The target is RB1-inducible coiled-coil protein 1 from Protostomia, possibly a single domain of it: MLYVFLVDTGTMLTFDMNLAMESVSKLQTVISRACHISEDKQVLLISGGESLDPHARVGRYSAGTDTNPIYLFSKTTIEAATPPSPSVHHGSGKDLLTGQ

The starting binder is a nanobody, numbered sequentially along its chain: QVQLVESGGGLVQAGGSLRLSCAASGSNFRINVVGWYRQAPGKQRDFLAVIGRDGGAGYADSVKGRFTISRDNAKNTAYLQMNSLKVEDTAVYYCAASIEDDPDVLYWGQGTQVTVSS

However believable they look, all the structures and binding effects here are predictions, not measurements.

What happens when the binder takes G58L in CDR2 and V105P in CDR3? The modelled interface improves. Gly58 only grazes the target's Met17, whereas leucine rests against both Met17 and Gly64. Position 105 stays at the edge of target Arg57, whether valine or proline. Nearby, binder Val50 trades target Ala20 for Gly59, and binder Phe47 lets go of Asn18. Added nonpolar contact at 58 is a plausible source of the gain, but the two replacements arrive together, so neither can claim it alone. Both are carried into the working design.

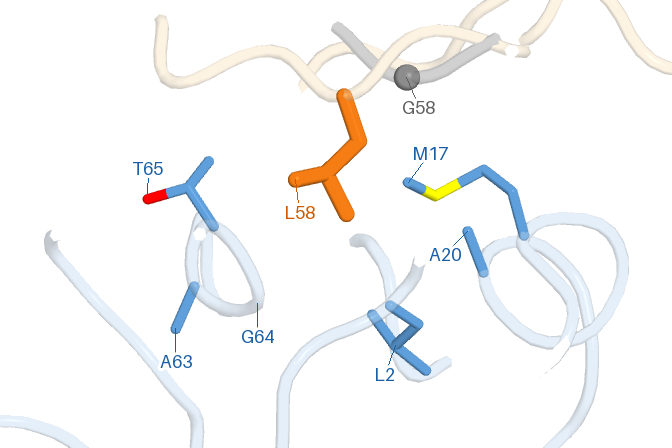
G58L near target Met17 and Gly64, with the old side chain in gray, the new one in orange and target residues in blue. These views use one predicted model apiece and draw its polar contacts as dashes; the text follows the consensus of the predictions, so the two can differ.

How does the binder respond to V33F in CDR1 with L106E in CDR3? The pair is strongly disfavored by the calculation. In the working design, Val33 lies against the target's Met21, Arg57 and Arg60, and Leu106 shares Met21 and Arg57 with it. The variant has no reliable placement on the target, so its contacts cannot be read. A bulky ring might crowd this patch, or a charge might sit poorly beside methionine. Neither replacement is kept.

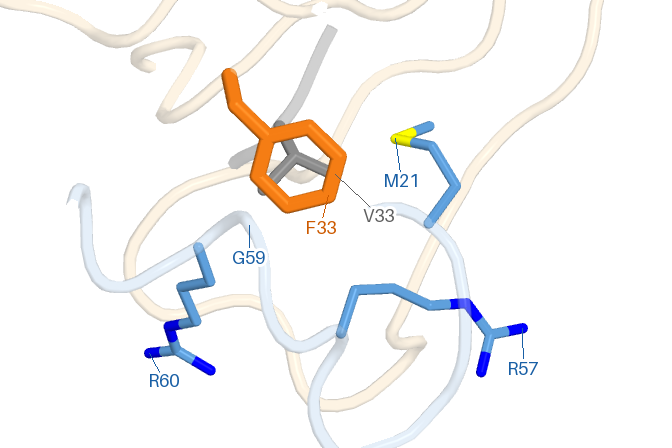
V33F with target Met21, Arg57, Gly59 and Arg60.

What about E100K and P105Q, both in CDR3? This design underperforms badly in silico and is dropped. Position 100 has no lasting contact with the target as either residue, and Gln105 skims target Arg57 just as proline does, so the contacts do not explain the loss. Glutamine may loosen the loop, or lysine may be unwelcome near an arginine-bearing surface, but both ideas are conjecture.

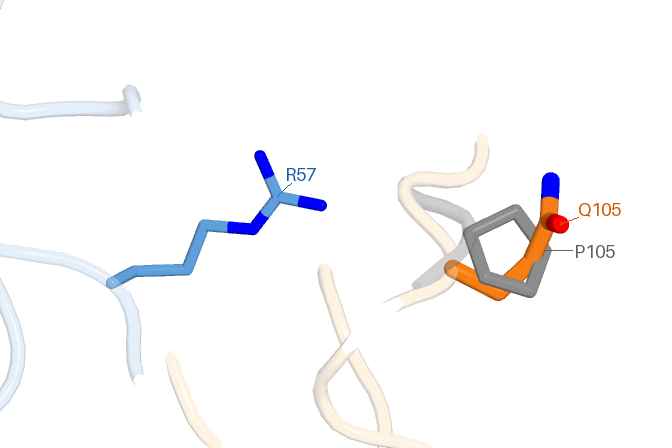
P105Q beside target Arg57.

Does D54N in CDR2 make a difference? The calculation is essentially indifferent. Asp54 has no consistent partner on the target, and asparagine, similar in shape but uncharged, merely brushes Ser62. The charge seems to matter little here, and the working design keeps its aspartate.

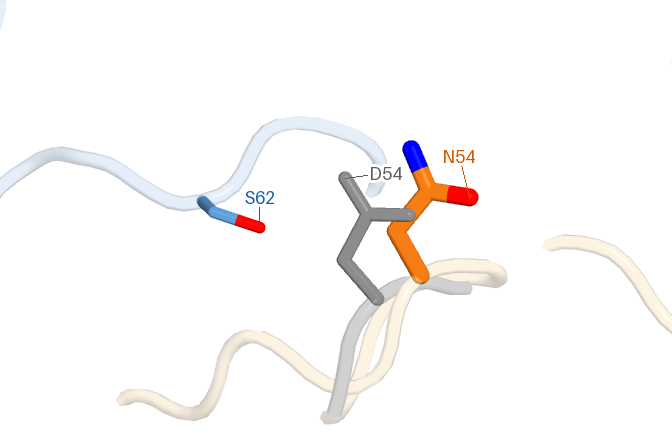
D54N beside target Ser62.

What comes of pairing L58V in CDR2 with D104E in CDR3? The modelled interface deteriorates sharply. Leu58 had been resting on target Met17 and Gly64, with Asp104 at the fringe of Arg57, and the variant yields no trustworthy pose to compare. Both replacements look conservative, yet valine shortens a side chain and branches it closer to the backbone, while glutamate pushes a charge farther out. Either could be responsible, and both are discarded.

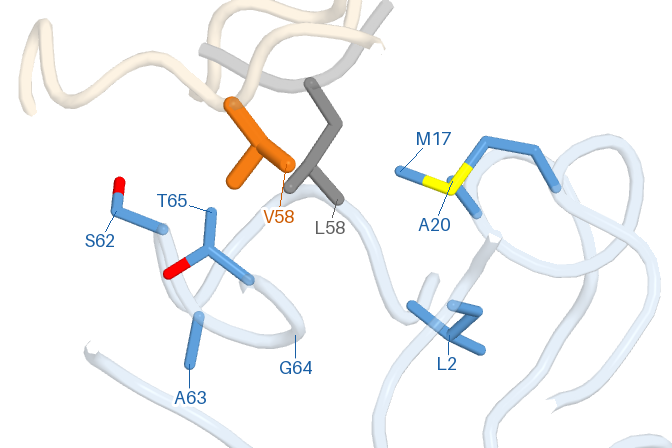
L58V with nearby target residues, including Met17 and Gly64.

How do G52D in CDR2 and D104S in CDR3 fare? They are disfavored by the calculation and are not carried forward. Gly52 sits lightly by target Gly59 and Arg60, while aspartate leans on Arg60 and hydrogen bonds to Ser62. Ser104 makes a backbone hydrogen bond to Arg57, and binder Phe47 makes one to Asn18. The added bonds do not account for a loss, though polar groups must shed water to form such bonds and may not recover that cost.

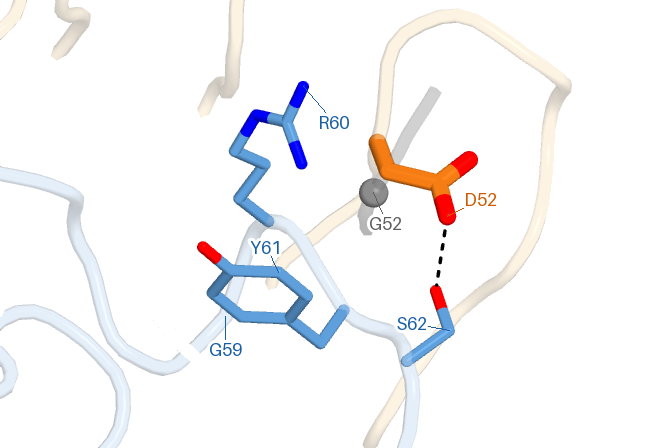
G52D with target Gly59, Arg60, Tyr61 and Ser62.

What does L106D do on its own in CDR3? It underperforms in silico. Leucine covers both Met21 and Arg57 of the target. Aspartate forms a salt bridge with Arg57 but gives up Met21, and the binder's framework residue Phe47 loses Met21 too. The ion pair apparently cannot make up for uncovering the methionine, so Leu106 stays.

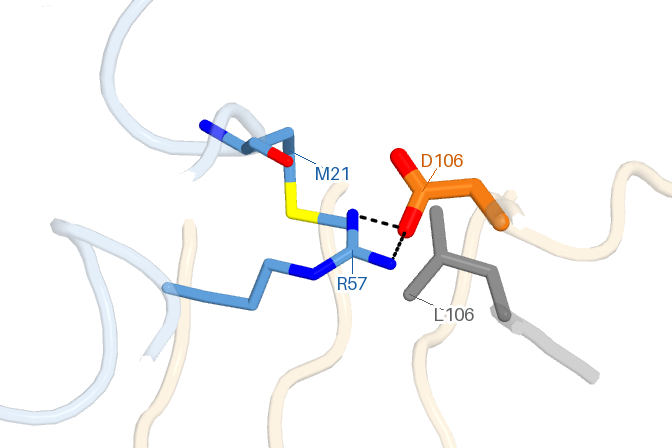
L106D with target Met21 and Arg57.

And L58S, in CDR2? The calculation disfavors it heavily. Serine still meets target Met17 but no longer reaches Gly64. The effect spreads, with binder Val33 losing Arg57 and binder Val50 losing Gly59. As a lone replacement, this shows that the side chain at 58 matters to the prediction, probably because leucine supplies nonpolar bulk that a small hydroxyl-bearing residue lacks. The working design retains leucine.

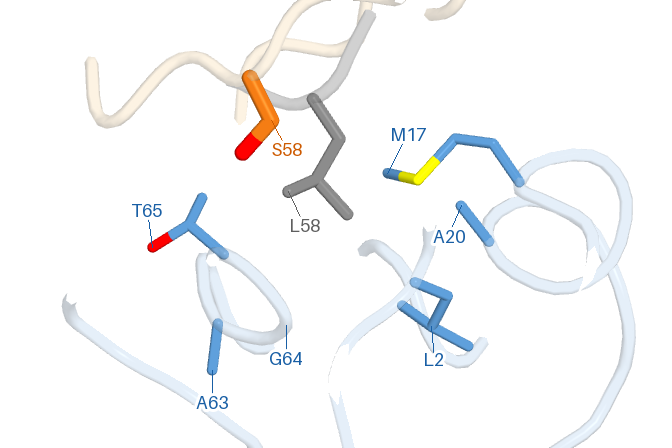
L58S with nearby target residues, including Met17 and Gly64.

What is the effect of S98D in CDR3? This design outperforms the working design in silico. Ser98 hardly reaches target Arg57, whereas aspartate lies against it and forms a salt bridge. Binder Asp54 also gains a hydrogen bond to Ser62, while Val33 loses Arg57. The comparison with L106D is useful: both pair an aspartate with the same arginine, but here the charge displaces a marginal serine and spares the leucine on Met21, which likely explains the difference. Asp98 joins the working design.

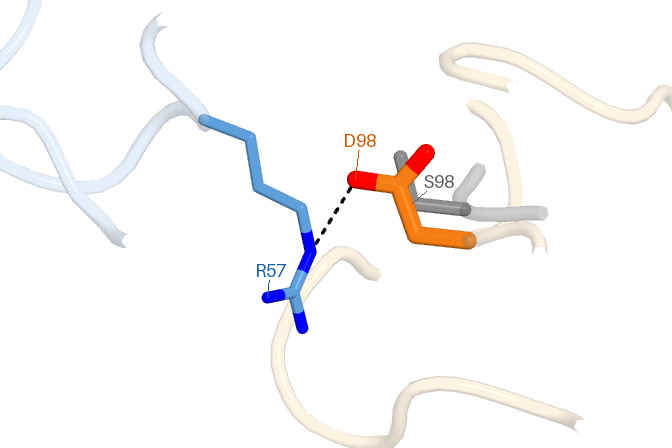
S98D beside target Arg57.

What follows from two aromatic replacements, L58F in CDR2 and D104Y in CDR3? The modelled interface deteriorates markedly. Phe58 keeps leucine's contacts with target Met17 and Gly64 and spreads to Ser62, Ala63 and Thr65. Tyr104 exchanges a faint contact with Arg57 for a hydrogen bond to the backbone of target His55, and binder Phe47 regains Asn18. Nothing in this broader footprint explains the decline or says which ring is to blame. Both are left behind.

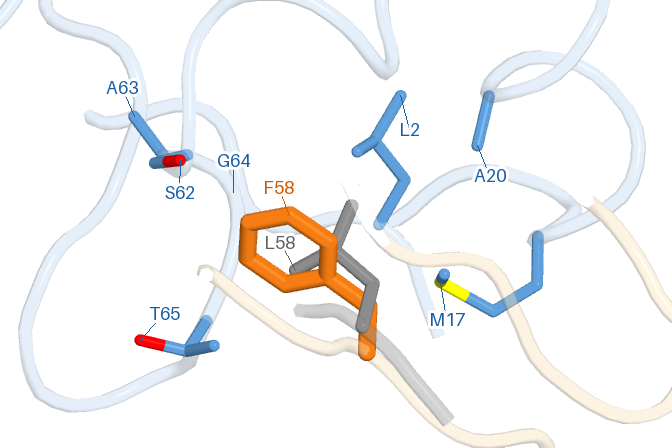
L58F with nearby target residues, including Met17 and the Ser62 to Thr65 loop.

How does CDR2 take G52Y together with D54N? The design comes out about level in silico. Where glycine offered little, Tyr52 lies along target Gly59, Ser62 and Ala63 and hydrogen bonds to the Ala63 backbone. Asn54 sits against Ser62 and bonds to its backbone, replacing the bond Asp54 made to that residue. Binder Leu58 moves from Gly64 to Leu2 and Thr65, and Phe47 picks up Asn18, but binder Tyr37 and Val50 both lose Met21. Gains and losses seem to cancel, and the working design is unchanged.

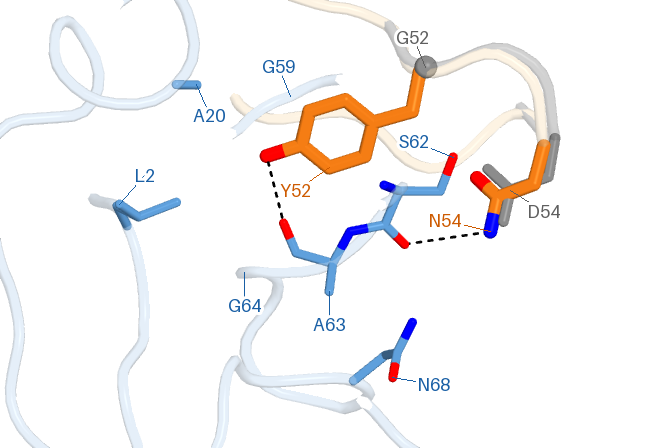
G52Y and D54N near target Gly59, Ser62 and Ala63, with the old binder laid onto the new pose.

What about G52F alone, at the same CDR2 position? It is favored by the calculation and enters the working design. Glycine's slight contact with target Gly59 and Arg60 gives way to a ring set against Ala20, Gly59, Ser62 and Ala63. These small residues plausibly leave room for a flat, nonpolar side chain between the target's helical segments and the adjoining loop. Binder Phe47, Asp54 and Leu58 gain packing with Asn18, Ser62 and Leu2, respectively. That appears to outweigh Val33 losing Arg60, and Tyr37 and Val50 losing Met21.

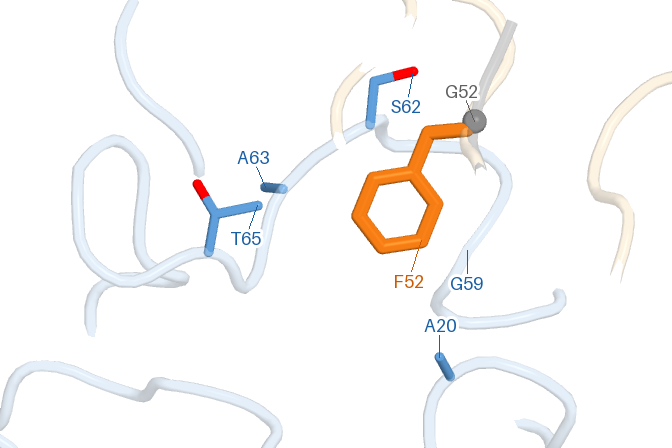
G52F with target Ala20, Gly59, Ser62, Ala63 and Thr65, with the old binder laid onto the new pose.

Does D102P in CDR3 change anything? The modelled interface holds roughly steady. Neither aspartate nor proline engages the target consistently, although binder Phe52 now also touches Thr65. This part of the loop appears to tolerate both a lost charge and a stiffer backbone, but with no clear benefit the replacement is not adopted.

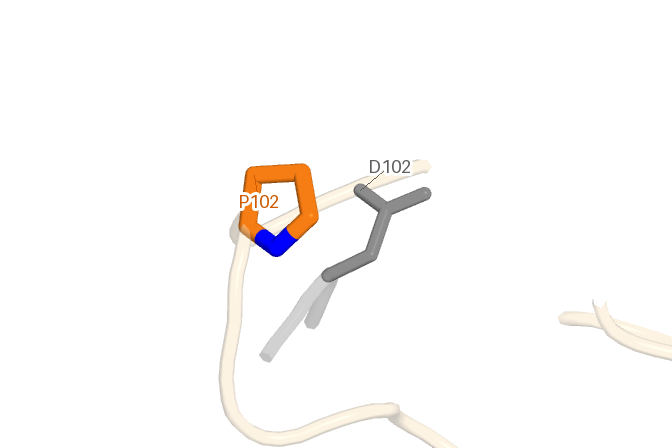
D102P, with no target residue close enough to be drawn.

How does L106Q in CDR3 compare? It underperforms by a wide margin in silico. Glutamine stays against target Arg57 but loses leucine's contact with Met21, and a new backbone hydrogen bond from binder Asp102 to Arg60 does not rescue it. As with aspartate, a polar residue at 106 abandons the methionine, this time without a salt bridge that might soften the loss. Leucine remains.

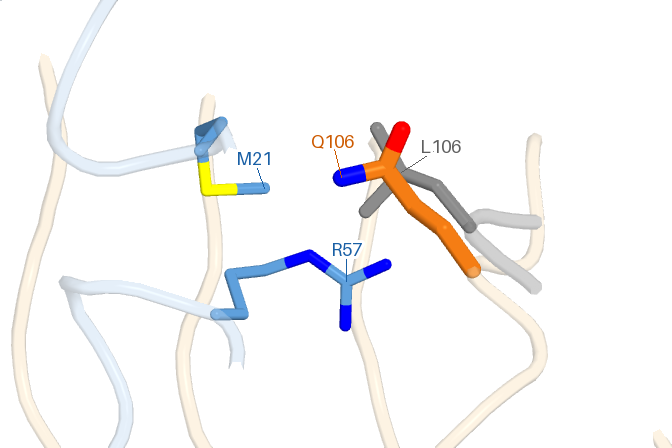
L106Q with target Met21 and Arg57.

What do I99S and E100Y bring to CDR3? The calculation finds little to choose between this design and the working one. Neither position has a stable contact with the target before or after, which is probably why such large changes in size and polarity pass almost unnoticed. Ile99 and Glu100 are retained.

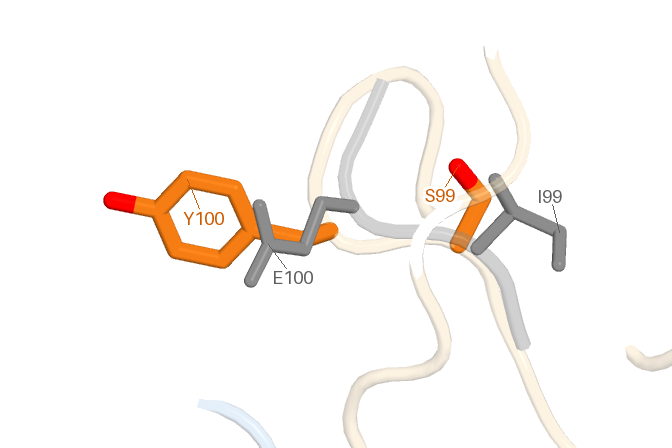
I99S and E100Y, with no target residue near enough to be shown.

What if V33D in CDR1 accompanies L106Q in CDR3? The combination is strongly disfavored by the calculation and is set aside. Val33 had been touching target Met21 and Gly59, and Leu106 had been touching Met21 and Arg57. With both made polar, the binder finds no dependable pose. Stripping nonpolar partners from Met21 is a reasonable explanation, but L106Q is already damaging alone, so the share due to V33D is unknown.

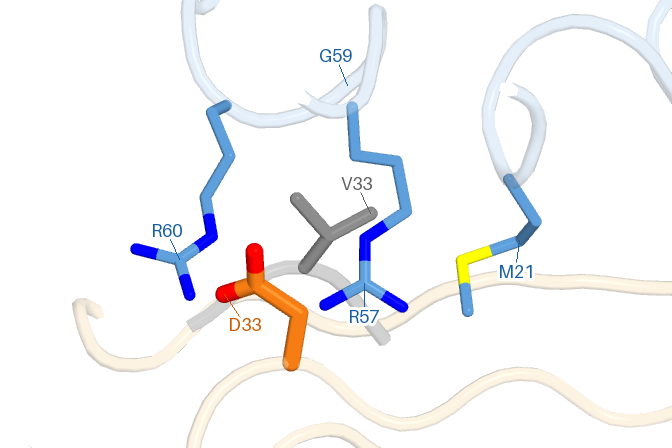
V33D with target Met21, Arg57, Gly59 and Arg60.

What does F52Y, an added hydroxyl in CDR2, do? The modelled interface deteriorates substantially. Tyrosine keeps the ring's contacts with target Gly59, Ser62 and Ala63 and hydrogen bonds to the Ala63 backbone, while binder Val50 regains Met21. But the contact with Ala20 disappears. Tyr52 also missed Ala20 in the earlier design with D54N, which only matched glycine. The hydroxyl may hold the ring away from its best nonpolar seat, and Phe52 is kept.

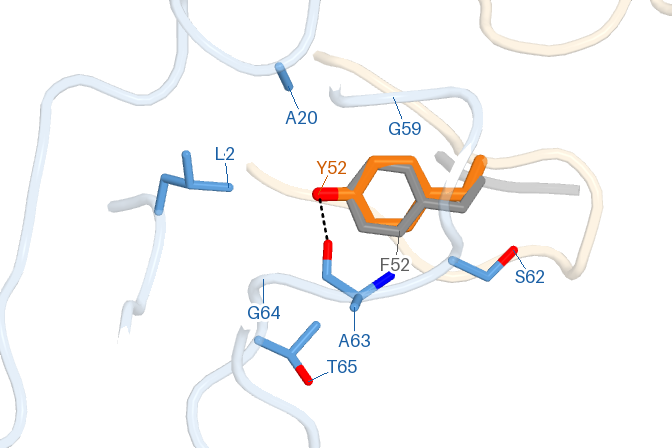
F52Y with nearby target residues, including Ala20, Gly59, Ser62 and Ala63.

How do A57L in CDR2 and L106Y in CDR3 work together? They fall far behind in silico, and neither is retained. The binder's Ala57 only just meets target Thr65, while Leu106 fits against target Met21 and Arg57. After both are enlarged, the complex cannot be modelled with confidence. Crowding at either site is possible, but there are no reliable new contacts to confirm it.

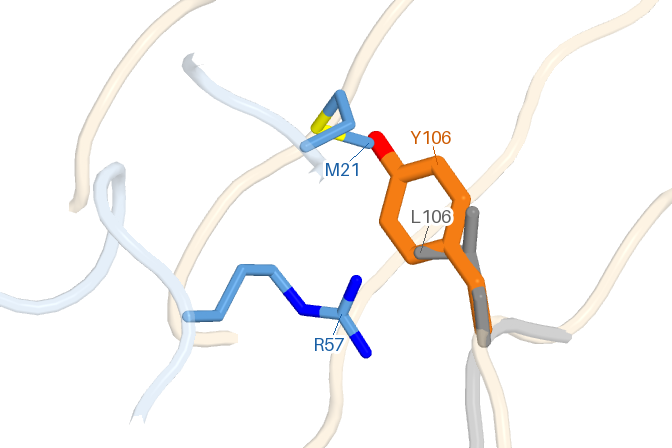
L106Y with target Met21 and Arg57, with the variant laid onto the earlier design's pose.

What results from F52V and Y59F, both in CDR2? The calculation disfavors them severely. Val52 touches target Arg60 in place of the whole Ala20, Gly59, Ser62 and Ala63 patch, and the binder shifts. Binder Val33 swaps Gly59 for Arg60, Asp54 loses Ser62 and Leu58 loses Leu2, while Tyr37 regains Met21 and Phe47 makes a backbone hydrogen bond to Asn18. Binder position 59 remains peripheral, skimming Met1 and Met17 as tyrosine and only Met17 as phenylalanine. Losing the ring at 52 is the likelier cause, though this design does not isolate it. Neither replacement is kept.

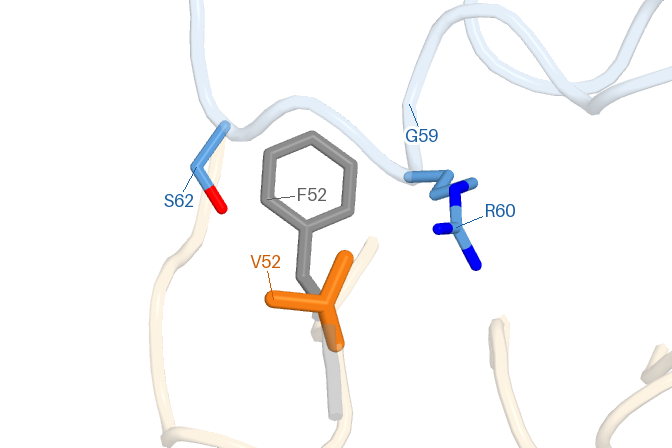
F52V with target Gly59, Arg60 and Ser62, with the old binder laid onto the new pose.

The best design overall therefore carries G52F, G58L, S98D and V105P. Its interface is modelled with confidence, and it far outperforms the starting nanobody in silico.

Its sequence is: QVQLVESGGGLVQAGGSLRLSCAASGSNFRINVVGWYRQAPGKQRDFLAVIFRDGGALYADSVKGRFTISRDNAKNTAYLQMNSLKVEDTAVYYCAADIEDDPDPLYWGQGTQVTVSS

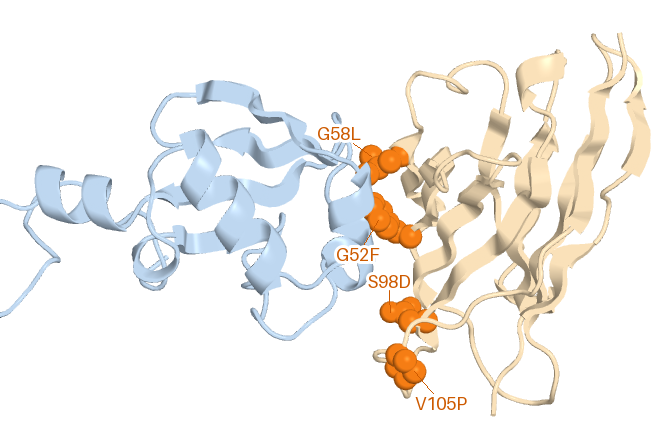
The whole final complex, with the target in pale blue, the binder in pale orange and side chains that differ from the start as orange spheres.

For this target, the predictions favor nonpolar cover over the helix bearing Met17, Ala20 and Met21. Binder Val33, Phe47 and Leu106 surround Met21, and leucine at 58 spans the target's Leu2, Met17 and Thr65. Position 52 does best with phenylalanine, which reaches Ala20 as well as Gly59, Ser62 and Ala63, while binder Asp54 rests on Ser62. The main polar anchor is target Arg57, served by a salt bridge from Asp98, a backbone hydrogen bond from Pro103 and the side chain of Leu106. Pro105 is worth retaining, although its own contribution is never isolated.

The predictions argue against polar replacements for Leu106, serine in place of Leu58 and a hydroxyl on Phe52. Changes at 33 and 104 fare poorly too, but only ever in combination with others, while positions 99 and 102 seem to offer little. Above all, the calculations discourage giving up a well-seated nonpolar contact to gain a hydrogen bond or salt bridge.